# Edits to a nanobody designed against a YlxR domain-containing protein

The target is a YlxR domain-containing protein from Actinomycetes. The modelled site spans a strand region, an adjoining loop and one face of a helix. Structures and binding outcomes alike are computed, with no experimental support.

Target sequence: MARGRAVPRRTCVGCRICTTKSDLLRLVVVEGSVVPDPRGRLPGRGASLHPDLACLELAERRRAFPRAFRRAGPLEVRTLRQWLESQQDGS

Starting nanobody, numbered sequentially along the chain: QVQLQESGGGLVQPGGSLRLSCAASGFTSSTPFDYWVRQAPEKGLEWVSVIWIDGSSIYYADSVKGRFTVSRDNAKNTLYLQMNSLKPEDAAQYYCAKLLTSGSDTLYPVRGQGTQVTVSS

Predicted structure:
Amino acid sequence: MARGRAVPRRTCVGCRICTTKSDLLRLVVVEGSVVPDPRGRLPGRGASLHPDLACLELAERRRAFPRAFRRAGPLEVRTLRQWLESQQDGS
Amino acid sequence: QVQLQESGGGLVQPGGSLRLSCAASGFTSSTPFDYWVRQAPEKGLEWVSVIWIDGSSIYYADSVKGRFTVSRDNAKNTLYLQMNSLKPEDAAQYYCAKLLTSGSDTLYPVRGQGTQVTVSS
């Protein structure tokens, strides 16, 4: 464990692995949808996710988003899914 | 102070086209993305399209993919939604929206009054 100054760490809500905050995509909720905050500038409660579809699928299967954002009911993830697809075009 | 004004709605036949415009004024801070939502009678609000400001990504609802195109004119601070091959199920009040992130920790969506799109044979 580093003493004095620690590098910020966060847990991916999909795979549950704790890692460096900079390796994760911050997410926020806007109008019932989970949306990416890749620059980390949006206010409000955030959650962290590895920026890949595998971790998105894990988060959905685990119903992690309502718990992470302390919201009742399901949250829409389609904008996030398409955003991740655009970043991982498979070329 | 901040204001969004939608325009370009109207009545069209199925298969027709409309181009919606959203003029923004009074915005002084950057936002990460702009978006279009729509609301039909007895339905909840549906996200239609999102465009990230840095051009990194665009989202379209599955129901409009291939028919709608979102774009921006940064010089005019204007967001557009080109709607082709319109269907009766596209009829709705359409709103553009932006996020404000003024000096608080509050994320605040701003929408205009909307513009009505009606599709009938």

The binder's CDR2 lies against the target helix, with Tyr59 on target Arg78, Thr79 and Gln82, and Trp52 bridging target Pro36 and Trp83. CDR3 follows the target loop from Leu42 to Gly44, while binder Tyr35, Trp47, Pro109 and Arg111 surround target Glu31.

## Tyr59→Phe and Leu107→Lys

Judged against the starting design, these edits confer diminished predicted binding and are dropped. The variant cannot be placed reliably, so its contacts are unknown. Phe59 lacks a hydroxyl that may suit the polar helix face, and Lys107 brings charge to where leucine met target Leu42 and Pro43. Either could be responsible.

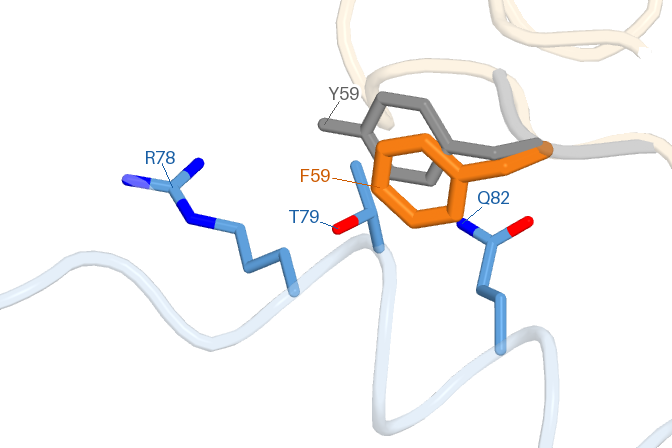
Tyr59→Phe overlaid on the earlier pose near target Arg78, Thr79 and Gln82, with the old side chain gray, the new orange and the target blue. These views use one predicted model apiece and draw its polar contacts as dashes; only those that persist from model to model count as bonds in the text.

## Ser30→Asp, Ile58→Thr, Thr101→Val and Asp105→Asn

The prediction, in short, is better binding, and this variant becomes the working design. Asp30 forms a salt bridge with target Arg41, where serine had no lasting contact. Val101 keeps threonine's contact with target Pro43 but is wholly nonpolar, which may suit the proline ring. Position 58 still only grazes target Gln82. The gain comes despite the loss of backbone hydrogen bonds from binder positions 105 and 56 to target Gly44 and Gln87, respectively, and no single edit can be credited.

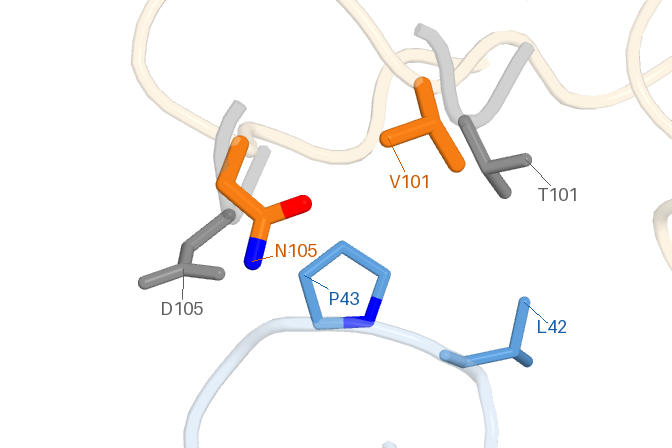
Thr101→Val and Asp105→Asn beside target Leu42 and Pro43.

## Ser29→Asp, Asn105→Asp, Thr106→Gly and Pro109→Thr

Were the binder to take on these edits, the expected result would be weaker binding, so they are not kept. Thr109 adds a hydrogen bond to target Glu31, position 29 stays off the interface, and positions 105 and 106 still skim target Pro43. These contacts do not explain the decline, though gaining glycine and losing proline might loosen CDR3.

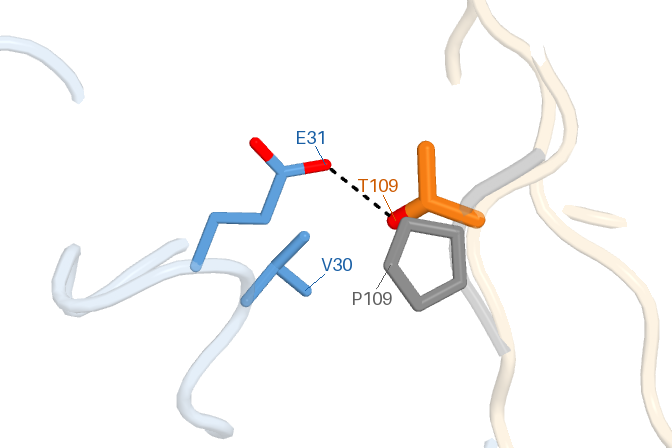
Pro109→Thr beside target Val30 and Glu31.

## Ser56→Val, Ser57→Asp, Tyr59→Arg and Leu107→Ile

If these edits are made, the binder is predicted to bind far worse, and the working design stands. No dependable pose emerges. Beforehand, Ser57 rests on target Trp83 and hydrogen-bonds to target Ser86, with Ser56 and Tyr59 along the same helix. A carboxylate against the indole, or a flexible cation near target Arg78, could disrupt this arrangement. Val56 and Ile107 also add branching close to the backbone.

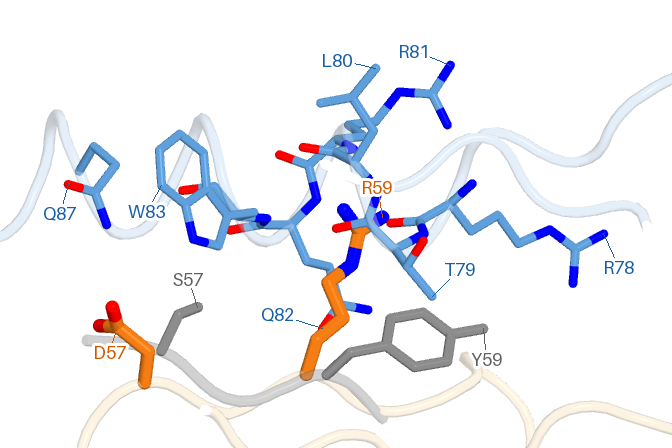
Tyr59→Arg and Ser57→Asp overlaid on the earlier pose near target Arg78, Gln82 and Trp83.

## Tyr59→Asn and Pro109→His

Judged against the working design, this pair confers much poorer predicted binding and is discarded. The model cannot settle on a placement. Asparagine is probably too small to replace tyrosine's ring on the helix, and histidine may crowd target Glu31 where the compact proline fits.

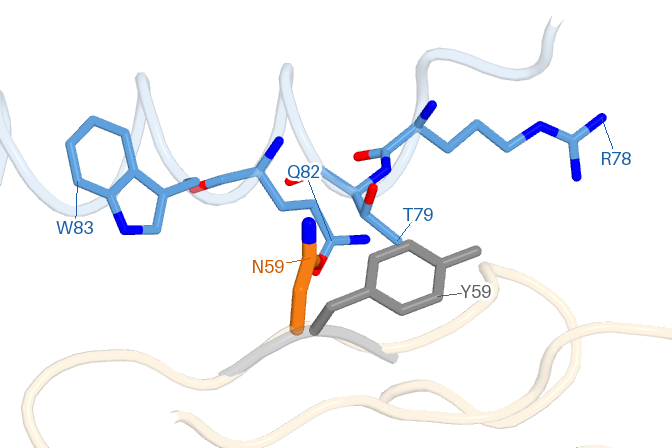
Tyr59→Asn overlaid on the earlier pose near target Arg78, Thr79, Gln82 and Trp83.

## Ser57→Ala, Leu107→Val and Tyr108→Lys

In brief, binding is predicted to improve, and all three edits carry forward. Ala57 gives up the hydrogen bond to target Ser86 but stays against target Trp83, a plausible partner for a methyl group. The shorter Val107 still reaches target Leu42 and Pro43, while position 108 makes no persistent contact in either form. Elsewhere, binder Asp54 gains a salt bridge with target Arg39, and binder Leu99 meets target Leu42. The smaller side chains may let the binder sit closer.

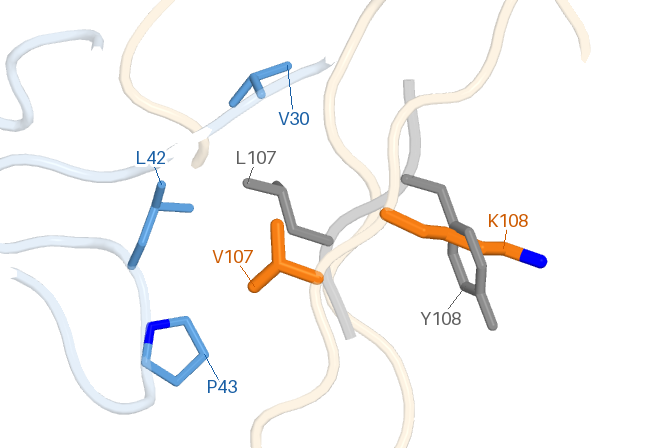
Leu107→Val and Tyr108→Lys with target Val30, Leu42 and Pro43.

## Pro32→Leu, Asp54→Glu, Tyr59→Ile and Pro109→Asn

Adopting this set would bring a large loss of predicted binding, so it is rejected. The pose becomes uncertain. All four original residues contact the target: Pro32 at Leu42, Asp54 at Arg39, Tyr59 at the helix and Pro109 at Glu31. Glutamate preserves the charge with a longer reach, but losing an aromatic ring and two rigid prolines may spoil the fit.

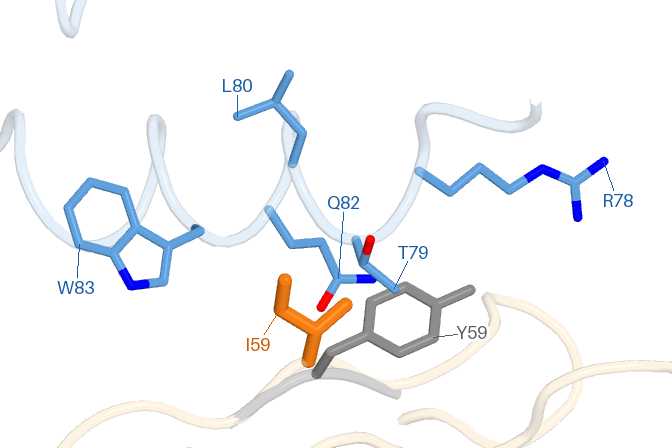
Tyr59→Ile overlaid on the earlier pose near target Arg78, Thr79 and Gln82.

## Ile53→Thr and Ser102→Thr

With these edits made, the binder is expected to bind better, and both join the working design. Neither position holds a stable target contact before or after, so direct contacts offer no explanation. The effect may run through loop shape, since they adjoin binder Trp52, Asp54 and Val101.

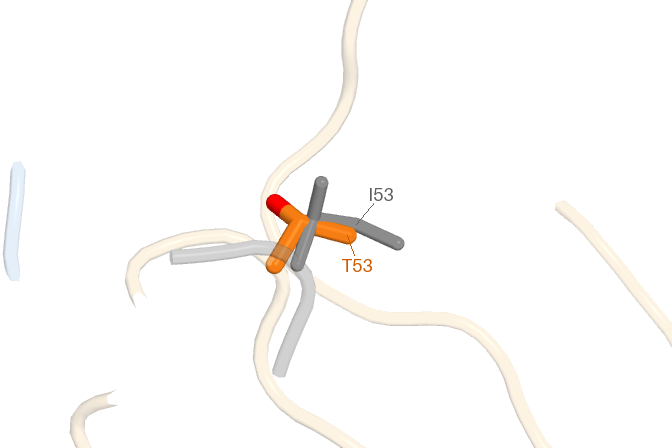
Ile53→Thr, with no target residue close enough to be drawn.

## Phe33→Ile, Tyr35→Met and Tyr59→Thr

Relative to the working design, these edits sharply diminish predicted binding and are set aside. No reliable pose remains. Phe33 had covered target Val30 and Val35, Tyr35 had hydrogen-bonded to target Glu31, and Tyr59 had lain along the helix. Removing three rings probably strips away packing surface, and methionine cannot supply that hydrogen bond.

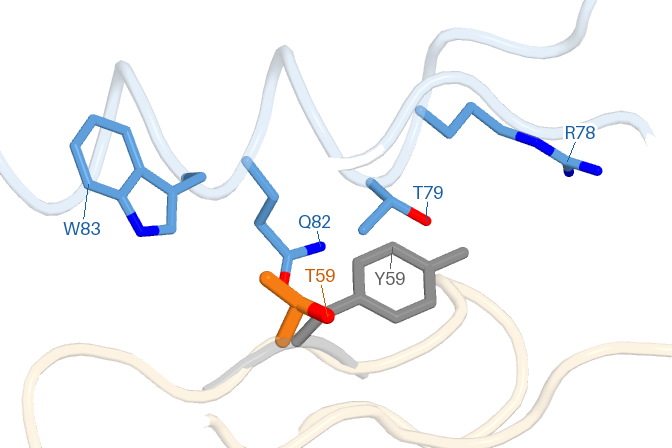
Tyr59→Thr overlaid on the earlier pose near target Arg78, Thr79, Gln82 and Trp83.

## Thr31→Phe, Ala57→Gln and Pro109→Gln

The computed verdict is much weaker binding, and none of these edits is retained. The variant has no trustworthy placement. Each edit enlarges a side chain: position 31 near target Leu42, 57 against target Trp83 and 109 against target Glu31. Crowding is a plausible cause.

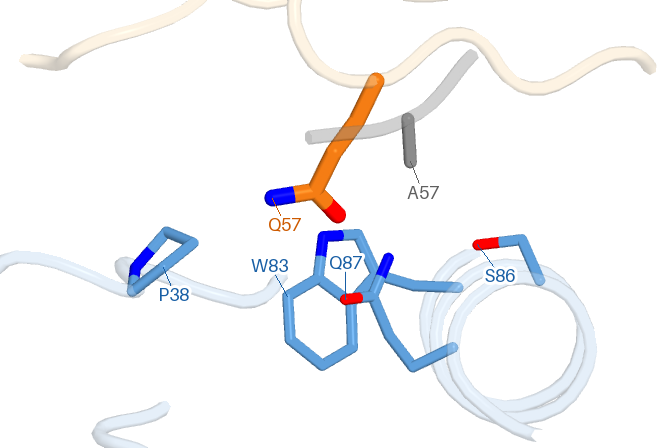
Ala57→Gln overlaid on the earlier pose near target Pro38, Trp83, Ser86 and Gln87.

## Val101→Trp and Asn105→Phe

Were the binder to take on this pair, modelled binding would fall steeply, so the working design is unchanged. Both original residues lie against target Pro43. Trp101 keeps that contact and reaches target Arg41, while Phe105 makes a backbone hydrogen bond with target Gly44. However, binder Pro32 leaves target Asp37, and binder Ser56 loses its hydrogen bond to target Trp83. The large rings may gain local contacts by displacing the rest of the binder.

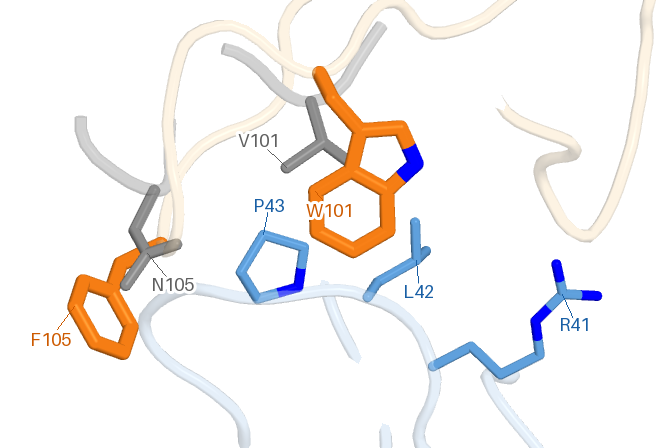
Val101→Trp and Asn105→Phe beside target Arg41, Leu42 and Pro43.

## Thr53→Val, Thr58→Ile, Val107→Leu and Pro109→Thr

If these edits are made, binding is predicted to be far worse, and they are dropped. Contacts at positions 53, 58 and 107 are unchanged, but Thr109 only brushes target Val30 and Glu31, whereas proline sat against Glu31. Binder Trp52 loses its contact with target Val35 and its hydrogen bond to the target Pro36 backbone, and binder Pro32 leaves target Asp37. This suggests a shift across the interface.

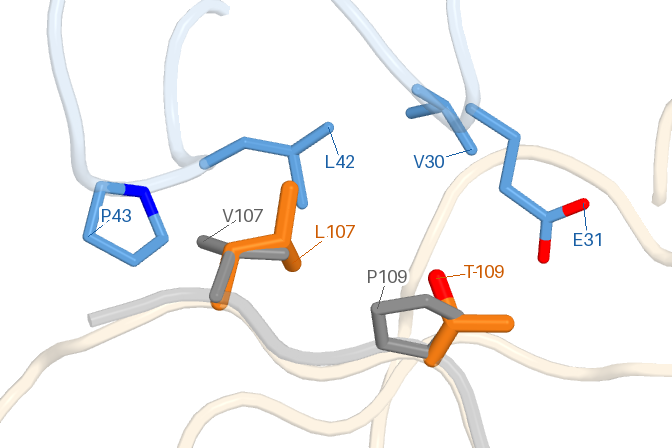
Val107→Leu and Pro109→Thr beside target Val30, Glu31, Leu42 and Pro43.

## Ala57→Ser and Val107→Leu

Judged against the working design, these reversions reduce predicted binding and are not kept. Ser57 regains the hydrogen bond to target Ser86 but leaves target Trp83, while Leu107 keeps valine's partners. Binder Trp47 gains a hydrogen bond to the target Glu31 backbone, yet binder Pro32, Phe33 and Trp52 lose target Asp37, Val30 and Val35, respectively. Because Lys108 remains, the result indicates that Ala57, Val107 or both contribute in their own right.

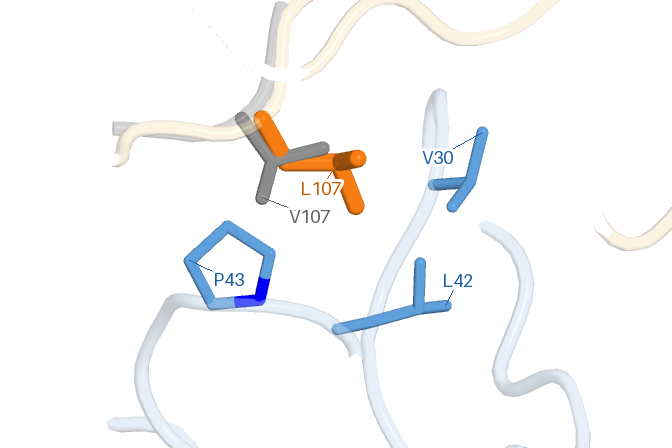
Val107→Leu beside target Val30, Leu42 and Pro43.

## Ser56→Asn, Thr102→Ser and Val107→Leu

In short, weaker binding is expected, and the working design stays. Asn56 loses serine's hydrogen bonds to target Trp83 and Gln87. Position 102 remains off the interface, and Leu107 still meets target Leu42 and Pro43. Binder Asp30 gains a salt bridge with target Arg39, which apparently cannot offset these losses or those of binder Trp52 at target Pro36 and Pro38 and binder Pro32 at target Asp37.

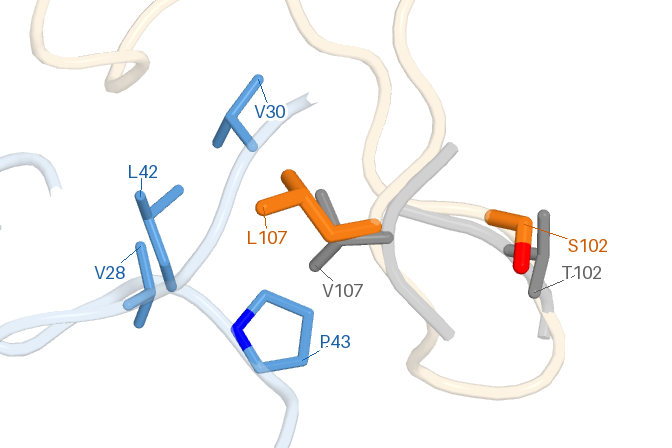
Val107→Leu and Thr102→Ser with target Val28, Val30, Leu42 and Pro43.

## Pro32→Tyr, Asn105→Asp and Val107→Leu

Taking on these edits would cause a large drop in predicted binding, so they are discarded. Tyr32 adds a hydrogen bond to target Asp37 and contact with target Arg39, and Leu107 extends to target Val28. Asp105, however, only grazes the loop, and binder Trp52 loses its hydrogen bond to target Pro36 and its contacts with target Pro38 and Thr79. Added bulk may again unseat a neighbouring patch.

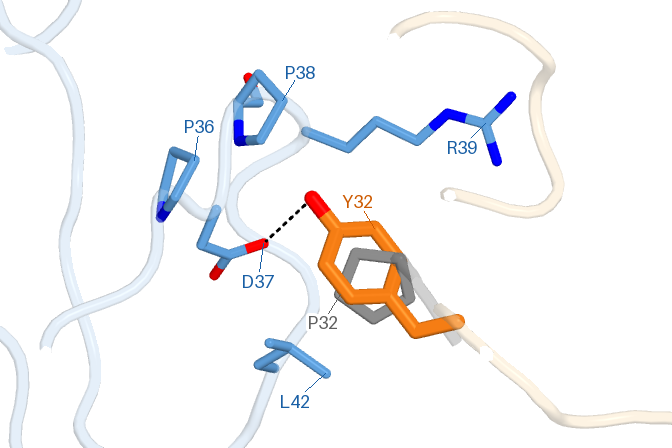
Pro32→Tyr beside target Pro36, Asp37, Pro38, Arg39 and Leu42.

## Ser56→Gly, Asn105→Gly, Val107→Leu and Pro109→Ser

With these edits, the binder is predicted to bind much worse, and none carries forward. Gly56 loses the hydrogen bonds to the target helix, and Gly105 retains only slight contact with target Pro43. Leu107 keeps its loop partners, and Ser109 adds a hydrogen bond to target Glu31, but binder Pro32 and Trp52 again shed contacts. More flexible loops and the longer leucine could both contribute.

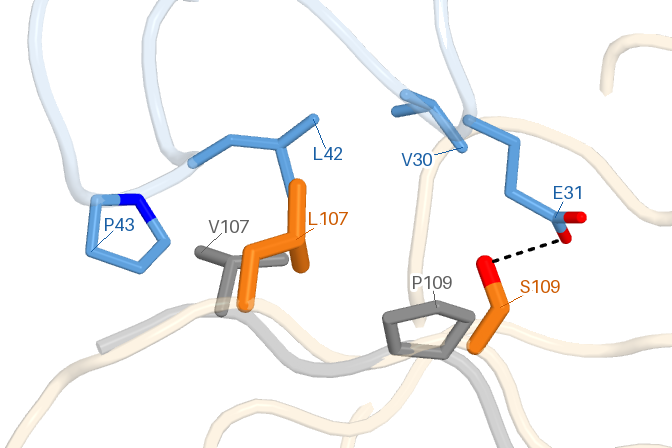
Val107→Leu and Pro109→Ser beside target Val30, Glu31, Leu42 and Pro43.

## The retained edits

The best design combines Ser30→Asp, Ile53→Thr, Ser57→Ala, Ile58→Thr, Thr101→Val, Ser102→Thr, Asp105→Asn, Leu107→Val and Tyr108→Lys. Its predicted binding is far better than that of the starting design, although confidence in the interface is only moderate.

Final sequence: QVQLQESGGGLVQPGGSLRLSCAASGFTSDTPFDYWVRQAPEKGLEWVSVIWTDGSATYYADSVKGRFTVSRDNAKNTLYLQMNSLKPEDAAQYYCAKLLVTGSNTVKPVRGQGTQVTVSS

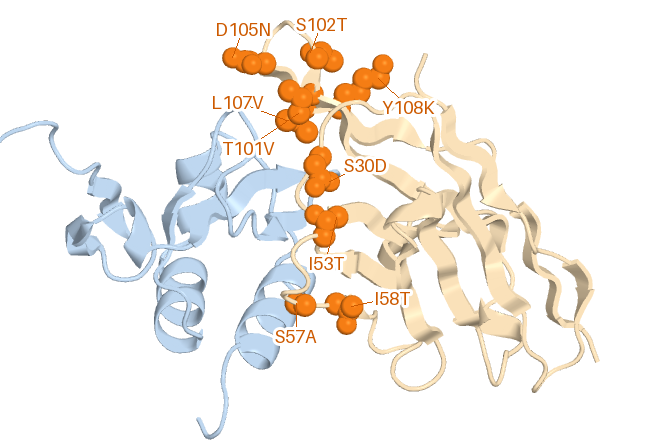
The final complex, with the target pale blue, the binder pale orange and side chains that differ from the start as orange spheres.

## What this target wants from a binder

The predictions favor an aromatic core: binder Phe33, Tyr35 and Trp47 over the target strands, Trp52 between target Pro36 and Trp83, and Tyr59 on the helix. Every variant replacing Tyr59 loses a reliable pose, though always alongside other edits. They also favor complementary charges, with binder Asp54 facing target Arg39 and binder Arg111 facing target Glu31.

Around that core, the predictions prefer compact binder residues: Ser56 and Ala57 at target Trp83, Pro32, Val101, Asn105 and Val107 along the target loop, and Pro109 at target Glu31. Every set that replaces Pro109 or restores Leu107 fares worse, although neither change is tested alone. The changes to avoid are removing interface aromatics, enlarging these compact positions, and gaining a local contact at the expense of the packing around binder Pro32 and Trp52.